# Fitting a nanobody to a charged helical face

A binder that covers a charged surface must make up for the water it strips from those charges. This site, on a four helix bundle protein from Gemmatimonadota, posed that problem on two sides: a nonpolar patch of leucine, alanine and glycine lay between a group of arginines and a group of aspartates.

Target sequence: MLPPVAPYERLAAWRLSYRLVLGVYDATDDFPKHELYGLTSQARRAAFSVVANIAEGSAKRGGPEFRRYLDVALGSITELEVALLLARDRRYLTVESWTALERLRNHAGAVLWRLYQAISRHGHQKP

Starting nanobody (VHH): EVQLVESGGGLVQPGGSLRLSCVGSGRLSDILYNGWYRQAPGQEPEFLARISFIGKIYYADSVKGRFTISRDLAKSTVYLQMDYLKPEDTAVYYCNAIGLLTDDEAWGQGTQVTVSS

The predicted pose of the binder on its target:
């Protein structure tokens, strides 16, 4: 029997966002050391904020509170987009690596958006 | 569904080299991790190396410095270059792939590597 799965691990948005965190750490591992507390930190924080807010929101009571956390996560997806764009333009990422990360970020964002919509409907406008 | 086929195994003398290939049916840009593992008779499977979708590489301590993972994106192929081979490297070698956007995991059928004089 495998270990118990935490509730947030059942959410596709969380699993994709966790892969995004792993990708961002891999990508930023080779950034210049002078960026350690700059762009490296900012990208990692934005990526972590996504997965952390999904998990924390899933532990809250009720849909409206969960939705508040998902909204922060959606903002962090966009914050990460800017950080990755800058990393590409500073040549810290190749175009190929940037493209791969952007595919994952965009997909995670899309799934996160669908989760946000589902929670909003559940809380107020259930079909 | 990703399908994987390993090749390049065979018989080699101690100190020799082999290059394994793992050809996938999908694009490598759709794979989170490609990895290499091995299993000798009576032993548990052993992780050897992996390469992520952005090219970051990790090796197990037991093979670091002797084995090199690489890939060819155009051919959807991942390689394991094995140098300074020892009799204890004798095993069936497997590649795997974990999907980038899905939870899918695929394994090849394995290729035999035998190191003996």
């Amino acid at each position: 029997m495998l270990p118990p799965v935490a509730p947030y691990e059942r959410l596709a948005a969380w699993r994709l966002s966790y892969r995004l965190v792993l990708g961002v750490y891999d990508a930023t591992d080779d950034f210049p050391k002078h960026e350690l507390y700059g762009l490296t930190s900012q990208a990692r924080r934005a990526a972590f904020s996504v997965v952390a807010n999904i998990a924390e929101g899933s532990a809250k009571r009720g849909g409206p509170e969960f939705r508040r956390y998902l909204d922060v996560a959606l903002g962090s997806i966009t914050e990460l987009e800017v950080a990755l764009l800058l990393a590409r333009d500073r040549r810290y990422l190749t175009v190929e690596s940037w493209t791969a990360l952007e595919r994952l970020r965009n997909h995670a964002g899309a799934v996160l958006w669908r989760l946000y919509q589902a929670i909003s409907r559940h809380g107020h406008q259930k079909p | 569904e990703v399908q994987l086929v390993e090749s390049g195994g065979g018989l080699v003398q101690p100190g020799g080299s082999l290059r394994l290939s793992c050809v996938g049916s999908g694009r490598l840009s759709d794979i989170l991790y490609n990895g290499w593992y091995r299993q000798a008779p009576g032993q548990e499977p052993e992780f050897l190396a992996r390469i992520s979708f952005i090219g970051k590489i990790y090796y197990a301590d037991s093979v670091k410095g002797r084995f090199t993972i690489s890939r060819d994106l155009a051919k959807s192929t991942v390689y394991l270059q094995m140098d300074y081979l020892k009799p204890e490297d004798t095993a069936v070698y497997y590649c795997n792939a974990i999907g980038l956007l899905t939870d899918d995991e695929a394994w090849g059928q394995g290729t035999q590597v035998t190191v003996s004089s």

All structures were generated by a model, and the effects on binding were predicted from them rather than measured. Each round mutated the reference, meaning the best design so far, and only favored rounds were carried forward. Numbering is sequential along each chain, not by an antibody scheme, and residues belong to the binder unless marked as the target's.

## The three loops across the helices

Round 1 combined Y33K in CDR1, S52R in CDR2 and T102D in CDR3, and was disfavored by the calculation. R52 formed a salt bridge with target D26, but K33 found no steady partner, and position 102 lost its backbone hydrogen bond to target R19. The binder also shifted, breaking CDR1's bonds to target R103, which may have outweighed the new bridge.

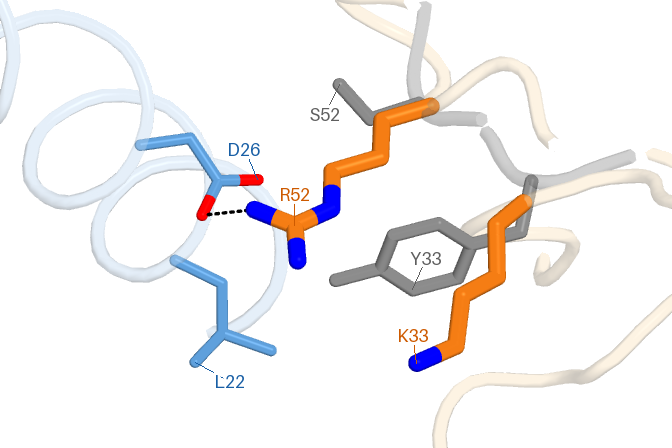
S52R and Y33K near target L22 and D26, with old side chains in gray, new ones in orange and target residues in blue. Throughout, dashed lines are the polar contacts of just the one model drawn; a bond that most other predictions lack is treated as absent in the text.

Round 2 paired I54P in CDR2 with D103K in CDR3, and the calculation disfavored it. Proline still packed against the target, but the charge reversal removed D103's salt bridges to target R15 and R19. Again the binder moved and CDR1 let go of target R103. A lysine facing arginines was a plausible cost, though it was not tested alone.

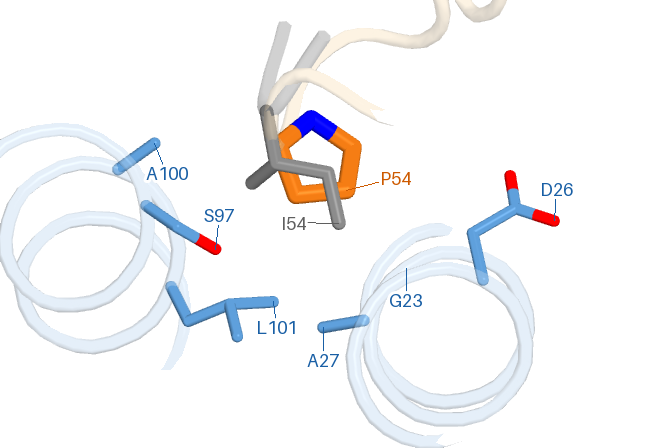
I54P among target G23, D26, A27, S97 and L101.

In round 3, the CDR1 mutation R27M was disfavored. R27 had sat near the like charge of target R103, whereas methionine made no lasting contact. Removing an apparent repulsion would ordinarily be expected to help, so the contacts did not explain this result.

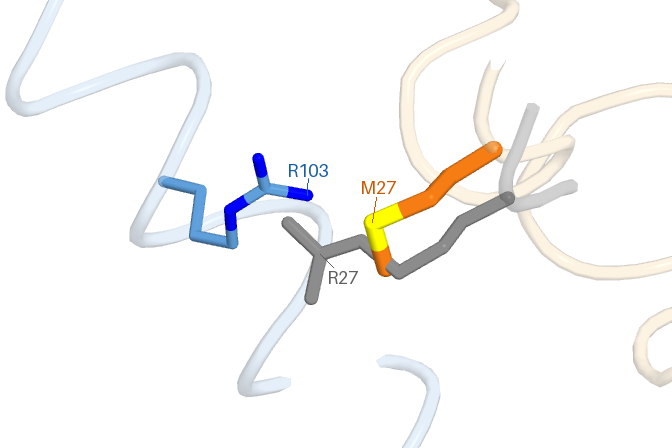
R27M beside target R103.

Round 4 tried F53Y in CDR2 with D103Y, a pair the calculation strongly disfavored. F53 had rested on the nonpolar patch of target G23, A100, L101 and L104. Tyrosine added a hydrogen bond to the backbone of target R19 but lost target L101, while Y103 traded the aspartate's salt bridges for packing against target R19. A hydroxyl on a greasy surface, the missing charge, or both could have been responsible.

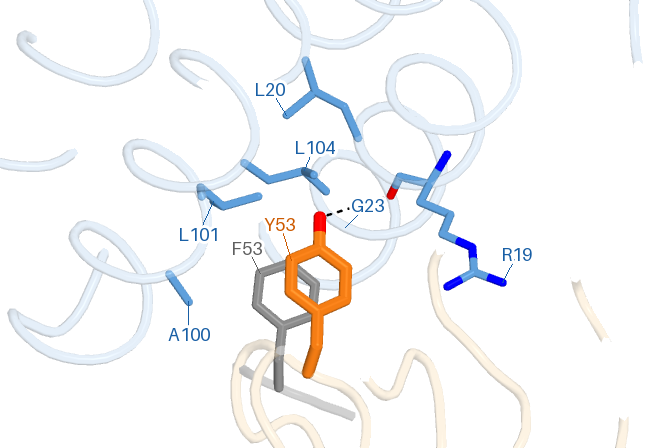
F53Y with target R19, G23, A100, L101 and L104.

## The polar borders

S29E, in CDR1, was favored in round 5 and entered the reference. Like serine, glutamate made a backbone hydrogen bond to target R103, and no new salt bridge appeared. The benefit may have come from longer-range attraction between the added negative charge and that arginine.

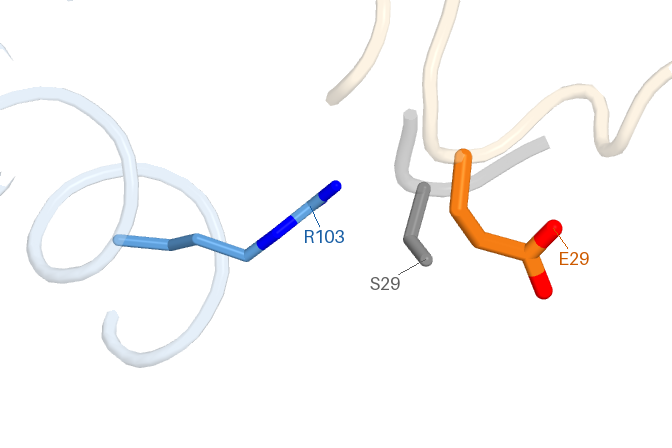
S29E next to target R103.

Round 6 tested S52N, which was disfavored. Serine had only grazed target D26, and asparagine formed a hydrogen bond to it. Packing changed elsewhere, however, and binder L101 came away from target L104. Such rearrangements may cost more than a new hydrogen bond returns.

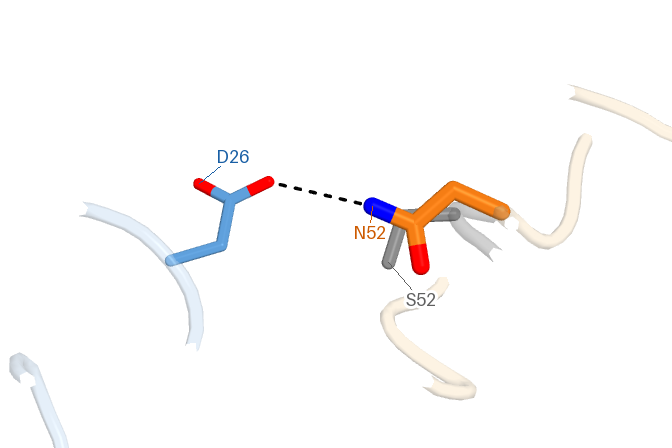
S52N beside target D26.

## The nonpolar patch and its rim

Round 7's combination of Y33S, F53L and I54V was strongly disfavored by the calculation. Valine kept isoleucine's contacts with target D26, A27 and S97, and position 33 gave up only a light touch on target L22 and D26. L53, however, reached just target A100, losing target G23 and L101. Poorer coverage of the patch was the likeliest cost, although the mutations were not separated.

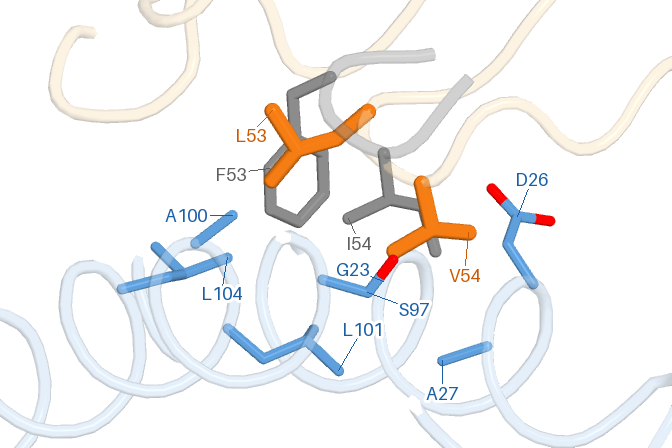
I54V and F53L against target G23, D26, A27, S97, A100 and L101.

In round 8, the CDR3 mutation L101W was neither favored nor disfavored, so leucine stayed. Tryptophan retained the packing against target L104 and H107, extended it to target R103 and added a backbone hydrogen bond to target R19. Meanwhile K56 and D103 lost some packing, which may have offset those gains.

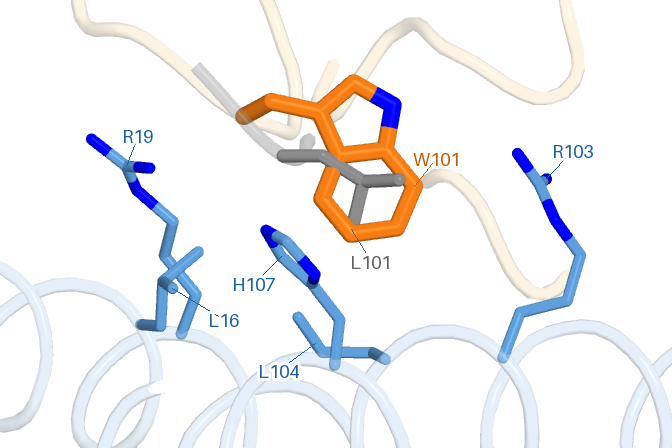
L101W near target R19, R103, L104 and H107.

Round 9 introduced I54N and L101Q, and the calculation disfavored them. N54 exchanged its packing for a hydrogen bond to the backbone of target D26. Q101 lay against target R103 and made a backbone hydrogen bond to target H107, but left target L104. Amides are costly to pull out of water, and probably made poor substitutes for hydrocarbon along this rim.

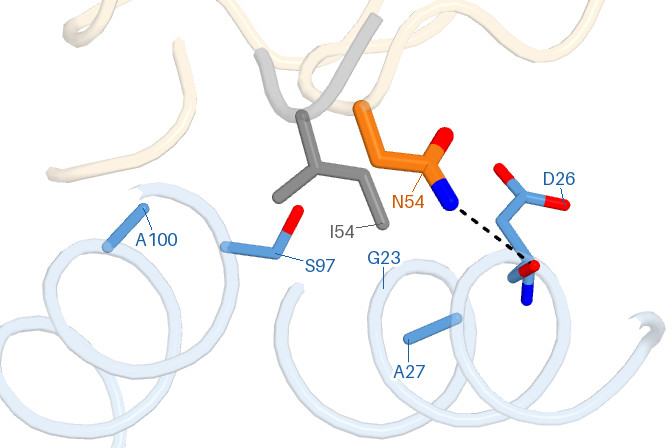
I54N beside target D26, A27 and S97.

## The charged flanks

E29T, D30Q and D103Q together were strongly disfavored in round 10. Binder D30's salt bridge to target R103 disappeared, as did D103's bridges to target R15 and R19 and the backbone hydrogen bond from position 29. The binder shifted, lifting its L101 off target L104 and H107. This suggested that the acids, as a group, helped hold it in place against the arginines.

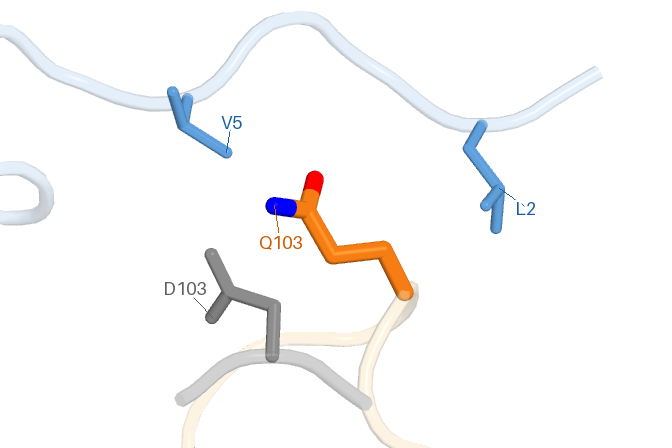
D103Q with target L2 and V5, the old binder superimposed on the new pose.

Round 11 combined E29S, S52N and the CDR2 mutation K56R, and was disfavored. S29 only brushed target R103, and N52 again hydrogen-bonded to target D26. Lysine had bridged to both target D29 and D30; arginine kept only the latter bridge, adding a hydrogen bond to the backbone of target D26. Since S29 and N52 had each already fared worse in single comparisons, arginine's own effect remained unclear.

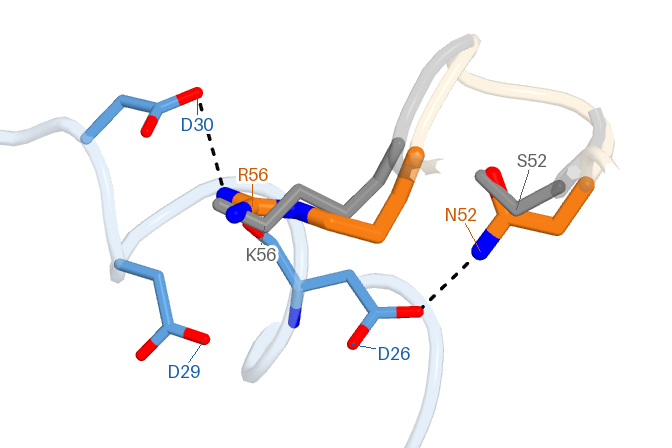
K56R and S52N facing target D26, D29 and D30.

## The surface spanning both helices

Round 12 brought L32F in CDR1 together with L101F, and the calculation favored the pair, making it part of the reference. F32 kept leucine's contact with target R19 and also reached target L22. F101 added target R103 to its packing against target L104 and H107. Flat rings can lie along both leucines and arginines, so wider coverage was a reasonable explanation, though neither mutation could be credited alone.

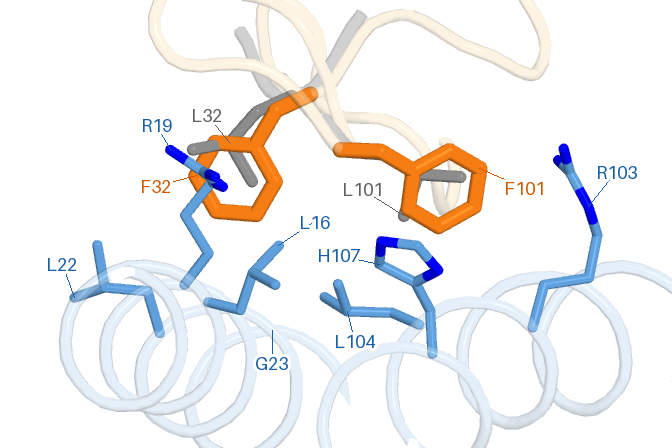
L101F and L32F with target R19, L22, R103, L104 and H107.

F53W, tested alone in round 13, was strongly disfavored. Tryptophan touched the same target G23, A100, L101 and L104 as phenylalanine, but neighboring I54 lost its backbone hydrogen bond to target S97 and its packing against target S97 and L101. The larger ring may have fitted only by displacing the adjacent loop.

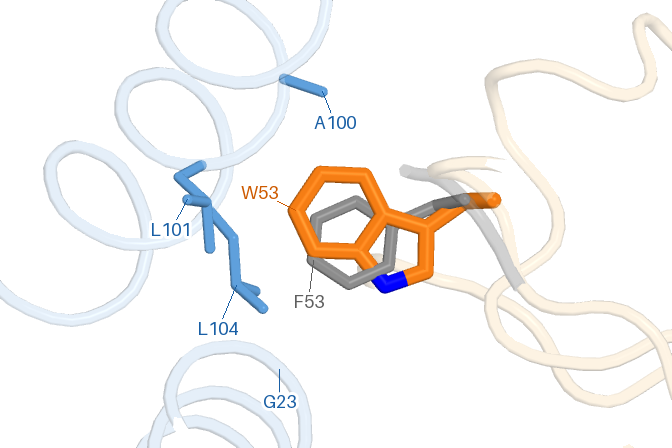
F53W over target G23, A100, L101 and L104.

Round 14 paired K56L with the reversion F101L, a combination the calculation disfavored. L56 still leaned on target D26 but could not form salt bridges with target D29 and D30. Leucine at binder position 101 kept phenylalanine's partners, so the lost charge was the more visible cost, although F53 and I54 also lost some contact.

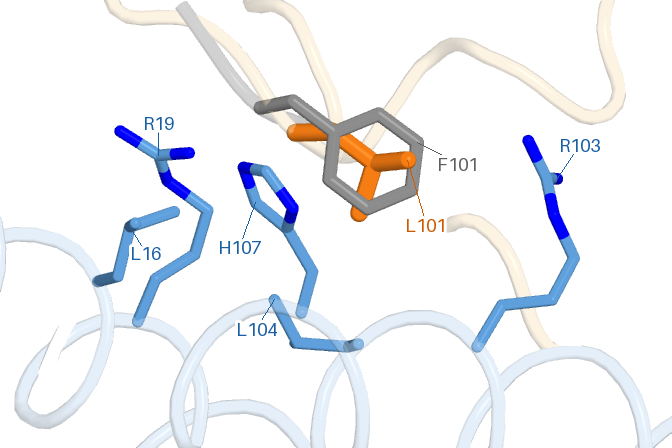
F101L near target R103, L104 and H107.

In round 15, Y33F with F101K was strongly disfavored. F33 lost tyrosine's faint contacts, while K101 held on to target H107 but not to target R103 or L104. Lysine both removed the ring and brought positive charge to a basic region, either of which could have hurt; a cost from Y33F could not be excluded.

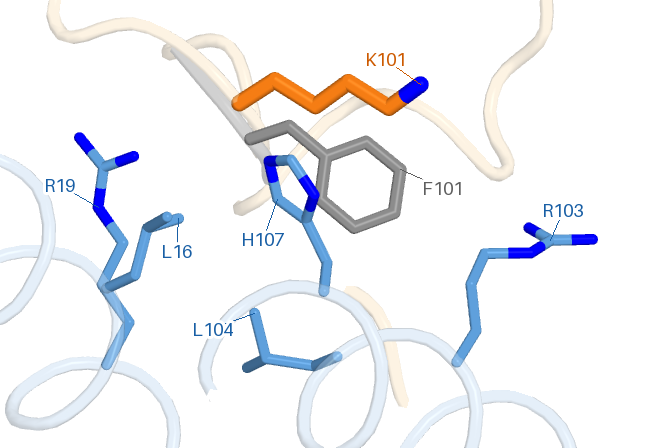
F101K among target R19, R103, L104 and H107.

Round 16 tested F101V by itself, and the calculation strongly disfavored it. Valine touched target L16 and H107 but no longer target R103 or L104. Being nonpolar was apparently not enough at this position: the side chain also needed the reach of leucine or an aromatic ring.

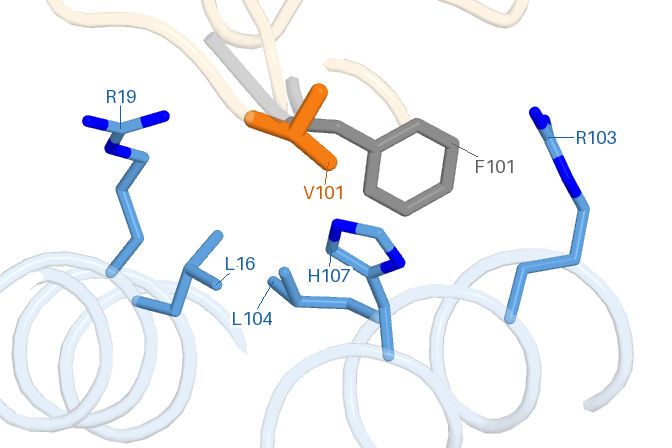
F101V with target L16, R103, L104 and H107.

F53W and F101S, combined in round 17, were strongly disfavored. The binder moved, and W53 gained target A27 while losing target G23 and L104. Serine made a backbone hydrogen bond to target H107 but replaced none of the ring's packing. The result agreed with the earlier penalties for enlarging position 53 and shortening position 101.

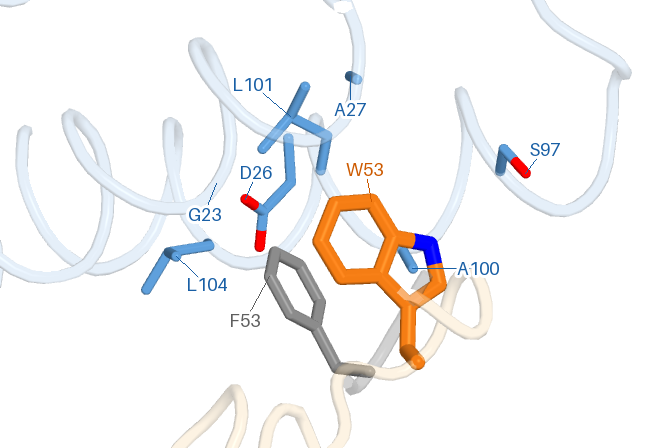
F53W among target G23, A27, A100, L101 and L104.

## CDR2 and the acidic edge

Round 18 made S52R, I54V and I57T, all in CDR2; the set was favored and joined the reference. Where serine had scarcely reached target D26, arginine formed a salt bridge. V54 kept the packing against target D26, A27 and L101 but let go of target S97, and position 57 had no lasting contact before or after. The bridge was a plausible source of the gain, though no mutation was isolated. S52R and I54V had each appeared in a disfavored round, a reminder that a combination's result need not apply to all its members.

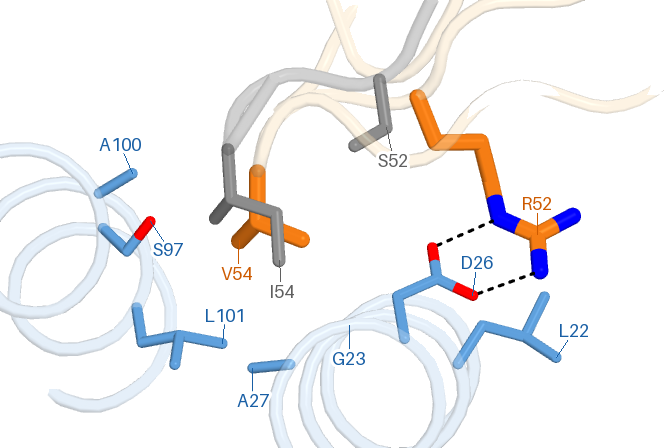
I54V and S52R with target D26, A27, S97 and L101.

## The whole interface

The design from round 18 was the best overall, and the calculation strongly favored it over the start. It carried S29E, L32F, S52R, I54V, I57T and L101F, and its interface was predicted with confidence.

Final nanobody: EVQLVESGGGLVQPGGSLRLSCVGSGRLEDIFYNGWYRQAPGQEPEFLARIRFVGKTYYADSVKGRFTISRDLAKSTVYLQMDYLKPEDTAVYYCNAIGLFTDDEAWGQGTQVTVSS

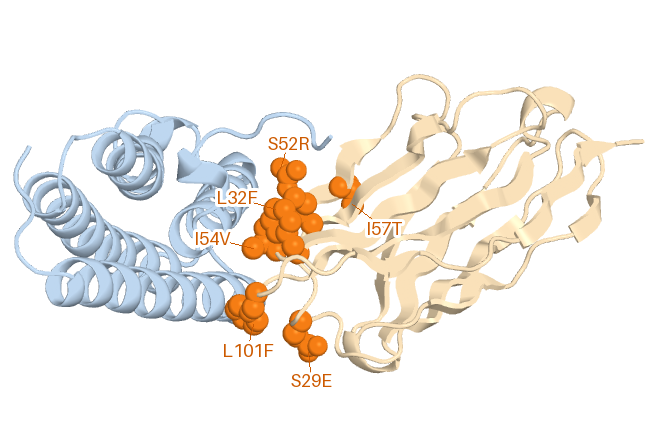
The final complex, with the target in pale blue, the binder in pale orange and side chains that differ from the start as orange spheres.

The predictions favored a nonpolar center with matching charges on either side. At the center, F53 covered target G23, A100, L101 and L104, flanked by an aliphatic residue at position 54 and by F32 against target R19 and L22. Position 101 called for a large nonpolar side chain, such as phenylalanine, that could span target L104 and H107. On the basic side, the preferred designs placed acidic E29, D30 and D103 near target R103, R15 and R19, while L100 and T102 made backbone hydrogen bonds to target R19. On the acidic side, R52 and K56 paired with target D26, D29 and D30.

The predictions argued against replacing F53, even with another aromatic, against short or polar residues at position 101, and against combinations that stripped the flanking charges. Swapping R27 for methionine was also disfavored, for reasons the contacts left open. A new hydrogen bond was not enough to improve predicted binding when it came at the expense of packing or salt bridges.